# Reading a minibinder interface on a MarR regulator

A phenylalanine on a strand of the target, close to several arginines, gives this site its character: an oily ring in positively charged surroundings. The target is a DNA-binding MarR family transcriptional regulator from Sphingomonas, and its partner is a 63-residue helical minibinder. Every structure and binding change here is computed by a model, not measured.

Target sequence: MAAADHKVETTRLTLLGSFAGYFLRRASQRFAAGFADTVGPMGMRQVLFGVLTVIHDNPGIRQGAAGEALGIQRANMVSLVNELVDRGLVERRVSESDRRAFALELTPAGKVLVEQGVERIRGNEDELLAPLTPTERRTLLDLLSRLDGSAG

Starting binder: MSLEELERLYFSLYRAAIREGDEKKAPKLLEAFADFIDDDDDDEDDDEADERFLAALERIVNE

Modelled complex:
């Protein structure tokens, strides 16, 4: 006789579990927390790391163009770039092709920080995506990017 | 002044405002620089834009 049998009734989420939005919301919360936990120890906020990655992908980008790509108001973008310049991660250079404009470049320290951050983010994503095979991970990324409506 | 010298002047003034906790100057300096580096209207040449920027910095500092 099983006197100490602790059978826990399973709550069924059949309807909610039939909606992609339910799982996307839950996954999004886990990924956002993982991202913040990953870059926070590097002394980076999510928005600052985003600016660094845009400059990394587009060496010489104008500050205004980077702000537009990220949806950041002009004065806020100036403030963010000032912080990155003060930290020795970014520099403003006069554009060779347009002497009236500043081009943004990563310093060597900025490049190292982006590379380290990407490695940490990949590690965090490997943990979050551990239930999926490599093929399933590539498929997931493809499917999500098609839902986003942009390259990315 | 070269564009590099203008940027260094701006940044020096911005850093000073931050160091002093000047809640009025720092936002004005950010906006002035944002306007300076924005895509210009076709009616203003580089020298006019530089002079307007310098005048804006001077006004903010003497405020």
């Amino acid at each position: 006789m099983a006197a100490a049998d602790h059978k826990v009734e399973t709550t069924r989420l059949t309807l909610l579990g039939s909606f992609a939005g339910y799982f996307l919301r839950r996954a999004s919360q886990r990924f956002a927390a993982g991202f913040a936990d990953t870059v926070g120890p590097m002394g980076m906020r999510q928005v600052l790391f985003g600016v660094l990655t845009v400059i990394h992908d587009n060496p010489g980008i104008r500050q205004g163009a980077a702000g537009e790509a990220l949806g950041i108001q002009r004065a806020n973008m100036v403030s963010l770039v000032n912080e990155l310049v003060d930290r020795g991660l970014v520099e403003r250079r006069v554009s060779e092709s347009d002497r009236r404009a500043f081009a943004l470049e990563l310093t060597p320290a900025g490049k190292v920080l982006v590379e380290q951050g990407v490695e940490r983010i990949r590690g965090n994503e490997d943990e979050l995506l551990a239930p999926l095979t490599p093929t399933e991970r590539r498929t997931l990324l493809d499917l999500l990017s098609r839902l986003d409506g942009s390259a990315g | 002044m070269s564009l590099e010298e203008l940027e260094r002047l701006y940044f020096s003034l911005y850093r000073a405002a931050i160091r002093e906790g000047d809640e009025k100057k720092a936002p004005k300096l950010l906006e002035a620089f944002a306007d300076f580096i924005d895509d210009d209207d076709d009616d203003e040449d580089d020298d006019e834009a530089d002079e307007r920027f310098l005048a804006a910095l001077e006004r903010i500092v003497n405020e």

The binder's first helix lies against target Val94, Phe102, Arg92, Asn82 and Asp86. Its second covers target Val78 and Arg74, and its third reaches target Arg100. Each variant mutates the template, the best binder so far, and is compared with it.

## 1. Phe33Tyr/Phe36Ala

Q: Would you expect Phe33Tyr/Phe36Ala to loosen the binder's hold?

A: No, the predicted hold is about the same, so the template stays. In helix 2, Phe33 packs against target Val78, Arg92 and Phe102, while tyrosine keeps only Val78. Ala36 gives up Phe36's packing and backbone hydrogen bond with target Arg100. Helix 1 also loses contacts, but new ones may compensate: binder Met1 bonds to target Arg100, and binder Leu30 and Ala34 reach target Ala75.

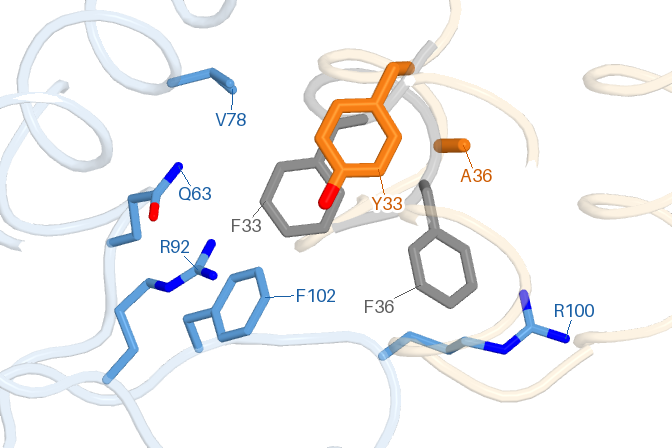
Phe33Tyr/Phe36Ala near target Val78, Arg92, Arg100 and Phe102, with old side chains gray, new ones orange and target residues blue. Dashes in these pictures mark polar contacts in a single prediction; some don't hold up in repeat predictions, and the text doesn't count them.

## 2. Glu44Val

Q: What verdict would you give Glu44Val?

A: Neutral; predicted binding is flat, and the mutation is not kept. This loop glutamate has no steady target contact, and valine only grazes target Arg100, so the lost charge probably matters little.

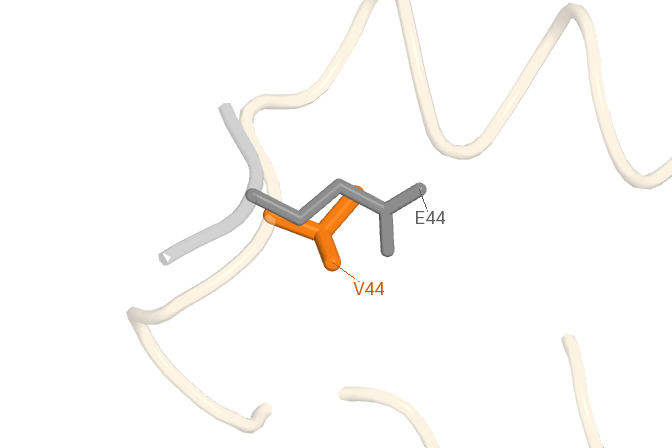
Glu44Val, with no target residue close enough to draw.

## 3. Phe11Leu/Asp39Phe

Q: Does Phe11Leu/Asp39Phe weaken the interaction?

A: Yes, the model predicts a weaker interaction. Phe11, in helix 1, rests on target Asn82, Val85 and Asp86, while loop residue Asp39 brushes target Arg62. The variant shrinks one side chain and makes the other oily, but it has no reliable pose to show which matters.

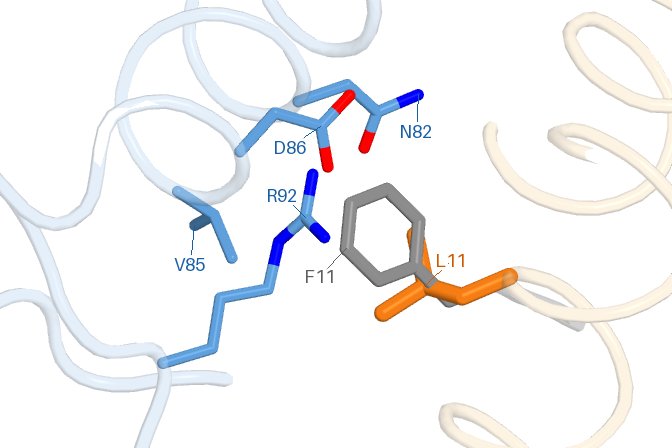
Phe11Leu near target Asn82, Val85, Asp86 and Arg92.

## 4. Phe36Glu/Asp39Glu

Q: Should I worry that Phe36Glu/Asp39Glu might wreck binding?

A: Binding is predicted to worsen, and the model cannot place the binder confidently. Glutamate might seem a natural partner for target Arg100, but it replaces a ring already packed there. Asp39Glu keeps its charge and adds length; the two effects cannot be separated.

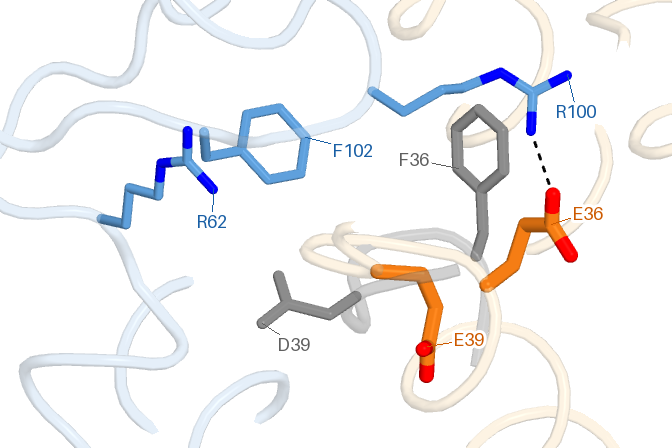
Phe36Glu/Asp39Glu near target Arg62, Arg100 and Phe102.

## 5. Ala34Phe

Q: Does Ala34Phe improve complementarity at the interface?

A: No, predicted binding worsens sharply, with no dependable pose. Ala34 tucks its methyl group against target Arg74. A likely inference is that helix 2 sits too close to the target here to admit a ring.

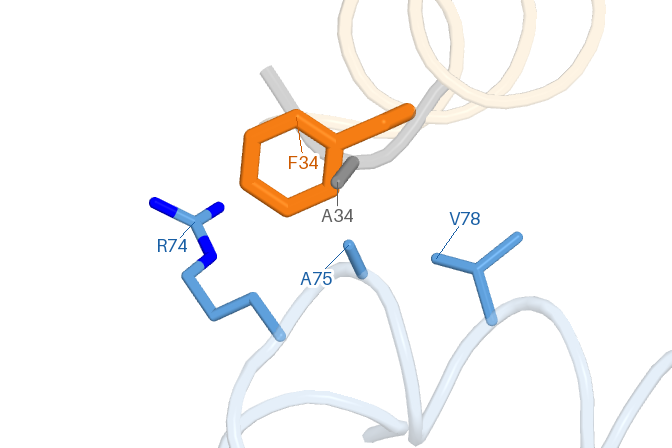
Ala34Phe near target Arg74, Ala75 and Val78.

## 6. Glu31Thr/Phe33Pro

Q: Is Glu31Thr/Phe33Pro likely to gain or lose affinity?

A: It is predicted to lose a great deal, and its placement is uncertain. Glu31 only skims target Arg74 and Ala75, whereas Phe33 packs against three target side chains. Proline removes that ring and tends to break helices, making it the likelier, though unproven, cause.

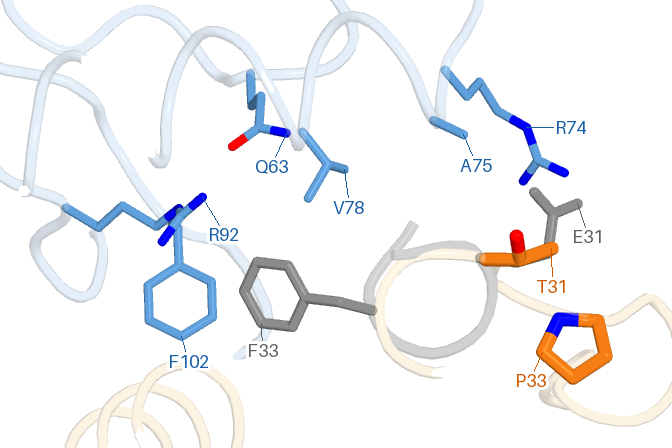
Glu31Thr/Phe33Pro laid onto the earlier design's pose, near target Arg74, Val78, Arg92 and Phe102.

## 7. Phe11His/Arg15Val

Q: Would you expect Phe11His/Arg15Val to loosen the hold?

A: Yes, it is predicted to loosen, and no clear pose emerges. Both helix 1 positions meet target Asp86, Phe11 by packing and Arg15 through a salt bridge. Histidine is more polar than phenylalanine, and valine cannot pair with an acid, so either could contribute.

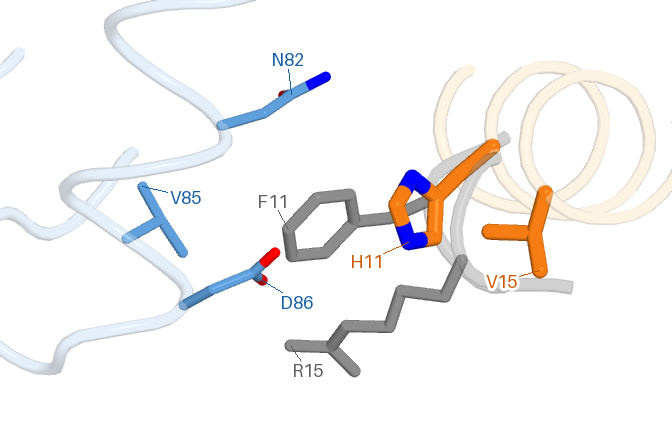
Phe11His/Arg15Val near target Asn82, Val85 and Asp86.

## 8. Ile37Leu/Asp38Glu

Q: What verdict would you give Ile37Leu/Asp38Glu?

A: Unfavourable; predicted binding goes down, leaving the pose in doubt. Ile37 fits against target Gln63 and Phe102, and Asp38 forms a salt bridge with target Arg74. Both mutations preserve the chemistry, which suggests that shape or reach matters at this end of helix 2.

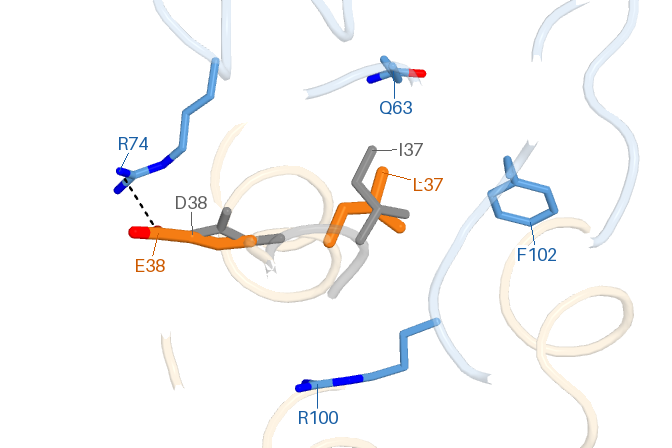
Ile37Leu/Asp38Glu near target Gln63, Arg74, Arg100 and Phe102.

## 9. Tyr10Phe/Phe33Leu

Q: Does Tyr10Phe/Phe33Leu weaken the interaction?

A: Yes, greatly, according to the model, which finds no convincing arrangement. Tyr10 hydrogen-bonds to target Asn82, and phenylalanine lacks its hydroxyl. Leucine at 33 offers less surface to target Val78, Arg92 and Phe102. Either loss could be responsible.

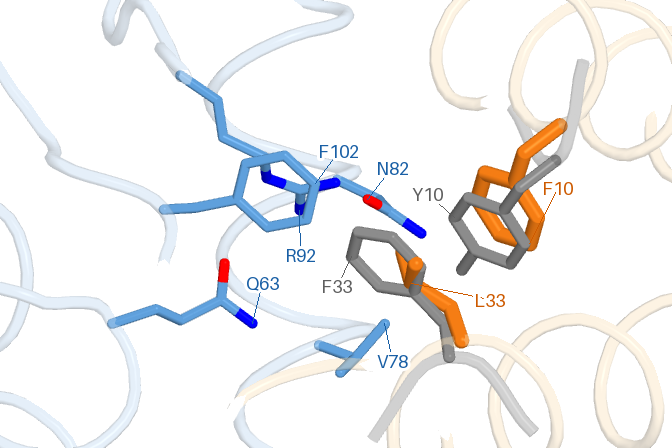
Tyr10Phe/Phe33Leu near target Val78, Asn82, Arg92 and Phe102.

## 10. Glu7Lys/Glu31Tyr

Q: Should I worry about Glu7Lys/Glu31Tyr?

A: Yes, binding is predicted to worsen severely, without a trustworthy pose. Glu7, in helix 1, forms a salt bridge with target Arg92 and leans on target Phe102. Lysine would turn that attraction into repulsion, although the bulky tyrosine at the interface's edge may share the blame.

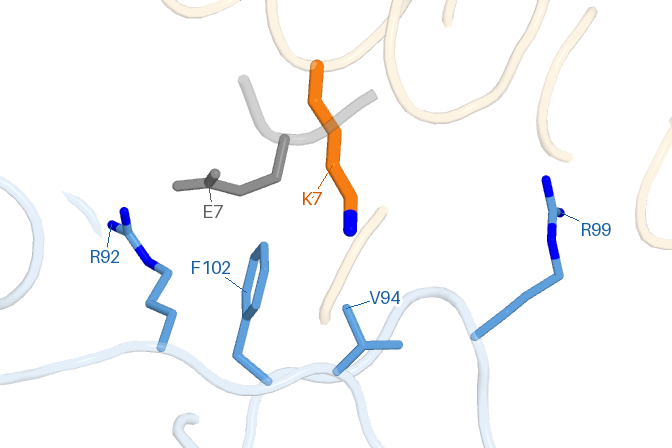
Glu7Lys near target Arg92, Val94, Arg99 and Phe102.

## 11. Phe33Tyr/Ala34Glu

Q: Does Phe33Tyr/Ala34Glu improve complementarity?

A: No, predicted binding falls steeply, and the docking is unresolved. Tyr33 was tolerated alongside Ala36 in variant 1, so suspicion falls on Glu34. As with Phe34, a larger side chain may crowd this spot, even when its charge suits target Arg74.

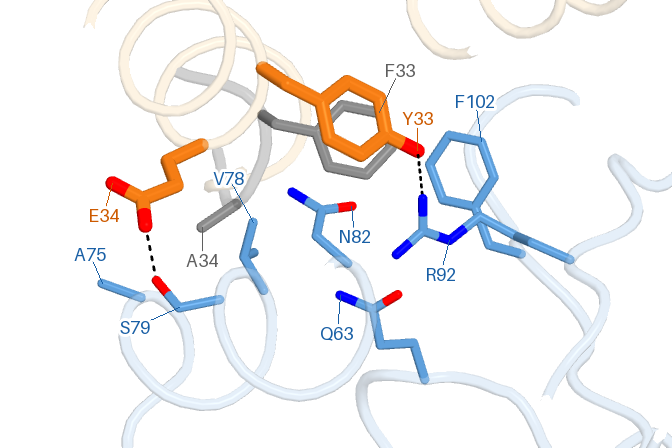
Phe33Tyr/Ala34Glu near target Ala75, Val78, Arg92 and Phe102.

## 12. Phe11Leu/Leu30Phe

Q: Is Phe11Leu/Leu30Phe likely to gain or lose affinity?

A: It is predicted to lose affinity, and the model settles on no firm pose. Leu30, in helix 2, lies against target Val78 and Ser79. A ring might fit poorly there, but the variant also removes the ring at 11.

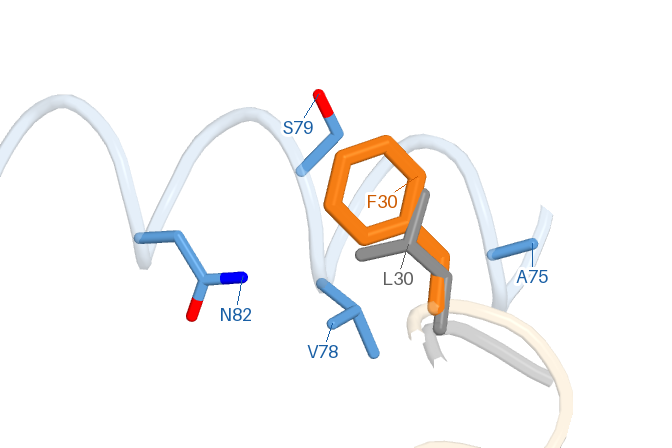
Leu30Phe near target Ala75, Val78, Ser79 and Asn82.

## 13. Phe11Leu

Q: Would you expect Phe11Leu alone to loosen the hold?

A: Yes, the predicted hold loosens and the pose is uncertain. This template seems to rely on Phe11 covering target Asn82, Val85 and Asp86. Leucine alone could therefore account for the declines in variants 3 and 12.

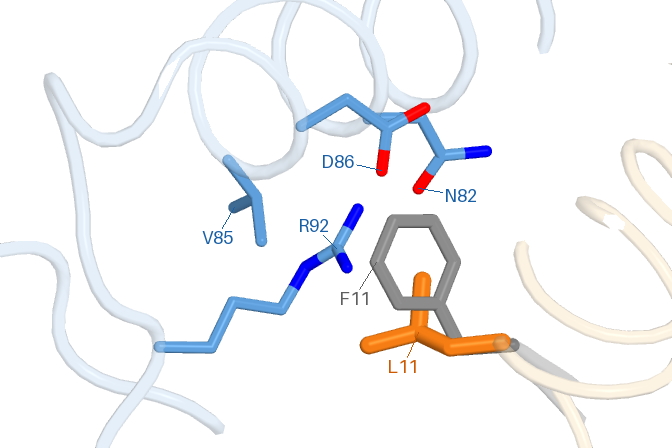
Phe11Leu near target Asn82, Val85, Asp86 and Arg92.

## 14. Glu7Gly

Q: What verdict would you give Glu7Gly?

A: Strongly unfavourable; predicted binding drops, with no secure placement. Glycine can neither pair with target Arg92 nor pack against target Phe102, and it tends to destabilise helices. Together with variant 10, this suggests that the glutamate is an anchor.

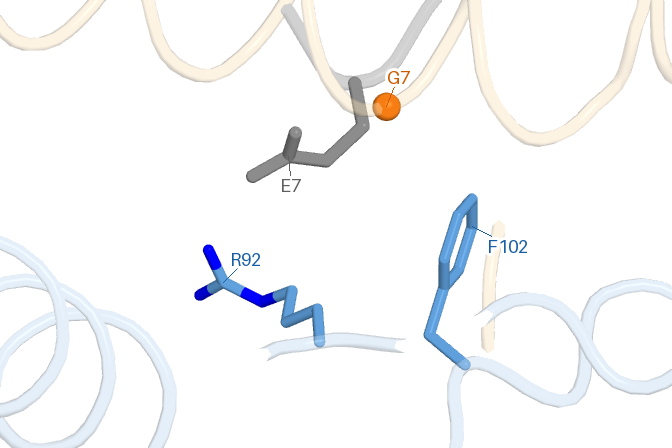
Glu7Gly near target Arg92 and Phe102.

## 15. Pro27Tyr/Leu30Asn

Q: Does Pro27Tyr/Leu30Asn weaken the interaction?

A: No, the predicted interaction tightens greatly, and this variant becomes the template. Pro27 has no lasting target contact, whereas Tyr27 packs against target Ala75. Position 30 shifts from target Val78 and Ser79 to Ala75 and Val78. Farther away, binder Asp50 gains a salt bridge with target Arg100.

The small target alanine plausibly leaves room for a ring, and removing proline may steady helix 2. Neither mutation is tested alone, so the credit belongs to the pair.

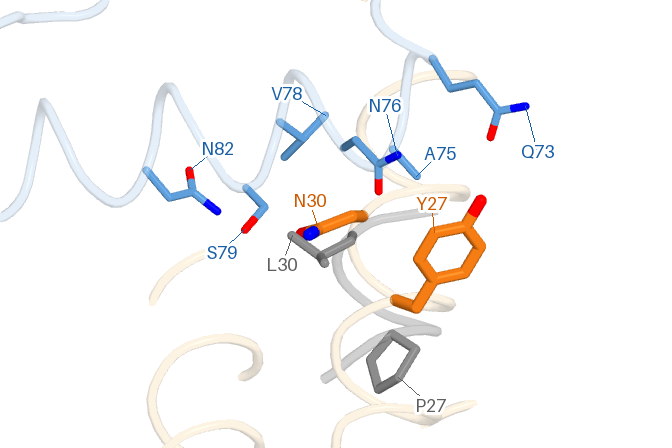
Pro27Tyr/Leu30Asn near target Ala75, Asn76, Val78 and Ser79.

## 16. Glu7Phe/Phe33Glu

Q: Should I worry about Glu7Phe/Phe33Glu?

A: Yes, binding is predicted to worsen greatly, so the template stands. Phe7 packs against target Val94 and Phe102 but forfeits the salt bridge to target Arg92. Glu33 keeps only target Val78, losing Arg92 and Phe102. Binder Leu3 also slips from target Val94, Arg100 and Ala101 to Arg99. Despite a few new contacts elsewhere, the acid and the ring apparently cannot trade places.

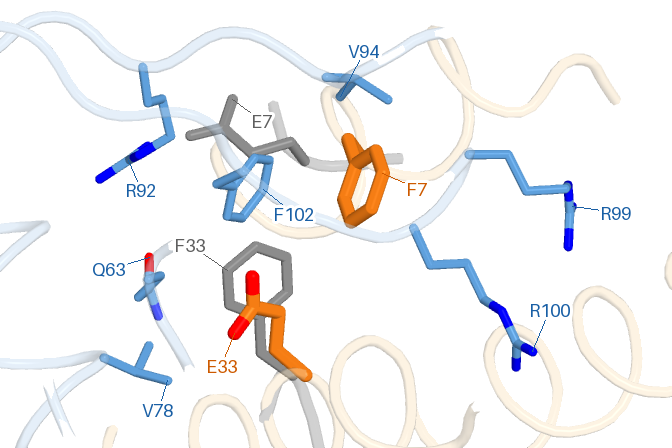
Glu7Phe/Phe33Glu near target Val78, Arg92, Val94 and Phe102.

## 17. Phe11Leu

Q: Does Phe11Leu improve complementarity on the template carrying Tyr27 and Asn30?

A: Yes, predicted binding improves, and the mutation is carried forward. Leu11 only grazes target Asn82, giving up the ring's packing there and on target Val85 and Asp86. Meanwhile, binder Asn30 gains a hydrogen bond to target Ser79, and binder Asp38 gains one to the backbone of target Gly64.

The same mutation was unfavourable in variant 13. Perhaps, with helix 2 better anchored, the ring becomes dispensable and a smaller side chain lets the binder settle differently.

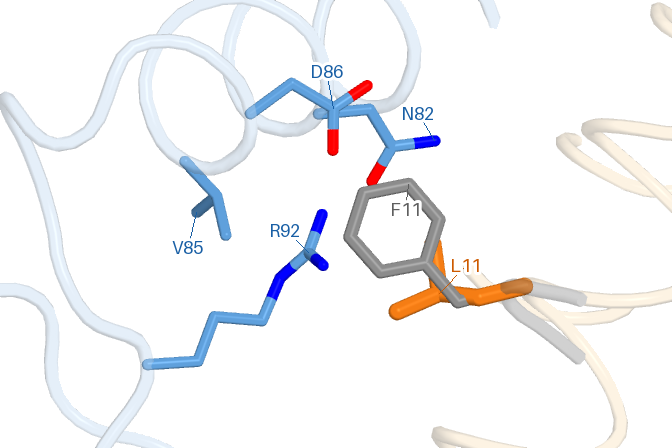
Phe11Leu near target Asn82, Val85, Asp86 and Arg92.

## 18. Asp47Glu

Q: Is Asp47Glu likely to gain or lose affinity?

A: Neither; predicted affinity holds, and the template is unchanged. At this helix 3 position, neither acid makes steady contact with the target, so the extra length probably has nothing to act on.

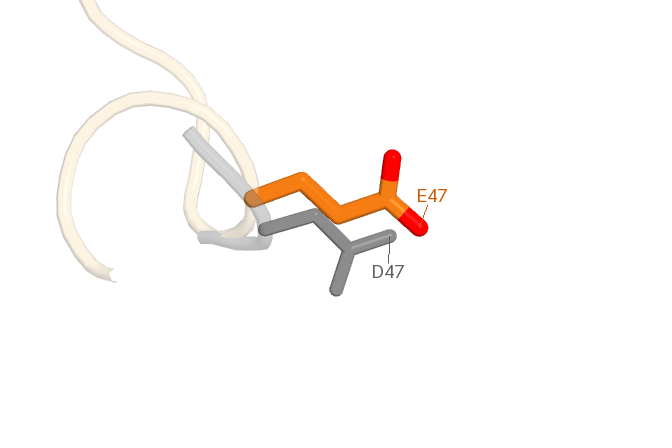
Asp47Glu, with no target residue close enough to draw.

## 19. Asp45Ser/Ala49Val

Q: Would you expect Asp45Ser/Ala49Val to loosen the hold?

A: No, the predicted hold is essentially unchanged, and the pair is not kept. In this template, neither loop position 45 nor helix 3 position 49 engages the target steadily, before or after mutation. Binder Asp38 loses its bond to target Gly64 at no evident cost.

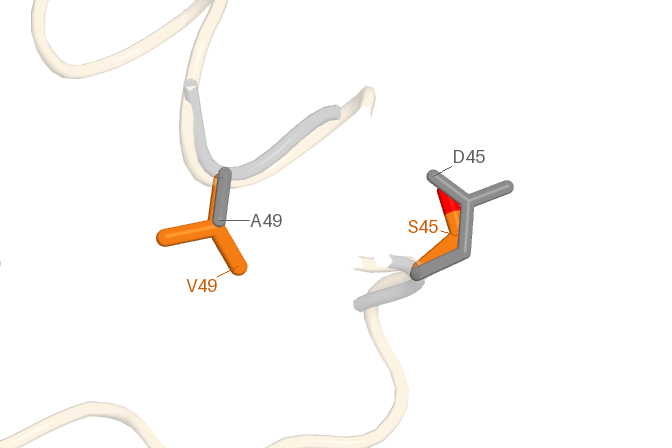
Asp45Ser/Ala49Val, with no target residue close enough to draw.

## What this target wants

The best design is variant 17, carrying Phe11Leu/Pro27Tyr/Leu30Asn. It is predicted to bind far better than the starting binder, with a confidently modelled interface.

Final binder: MSLEELERLYLSLYRAAIREGDEKKAYKLNEAFADFIDDDDDDEDDDEADERFLAALERIVNE

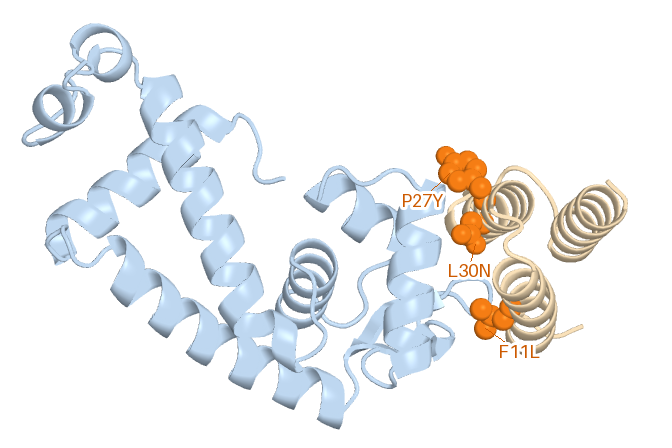
The whole final complex, with the target pale blue, the binder pale orange and side chains that differ from the start as orange spheres.

The predictions favour hydrophobic packing around target Phe102, supplied by binder Leu3, Ile37 and an aromatic ring at 33. Acids meet the surrounding arginines: binder Glu7 pairs with target Arg92, Asp35 with Arg74, and Asp46 and Asp50 with Arg100.

Along the target's helix, they favour binder Tyr27 and Asn30 together, covering Ala75 and bonding to Ser79. Binder Tyr10 supplies a hydrogen bond to target Asn82, and Arg15 a positive charge for target Asp86. Leucine is preferred at 11 only once Tyr27 and Asn30 are present.

The predictions argue against removing the acid at 7, enlarging Ala34 or giving up the ring at 33, though that last lesson rests on paired mutations. The changes tried at binder positions 44, 45, 47 and 49 make little predicted difference.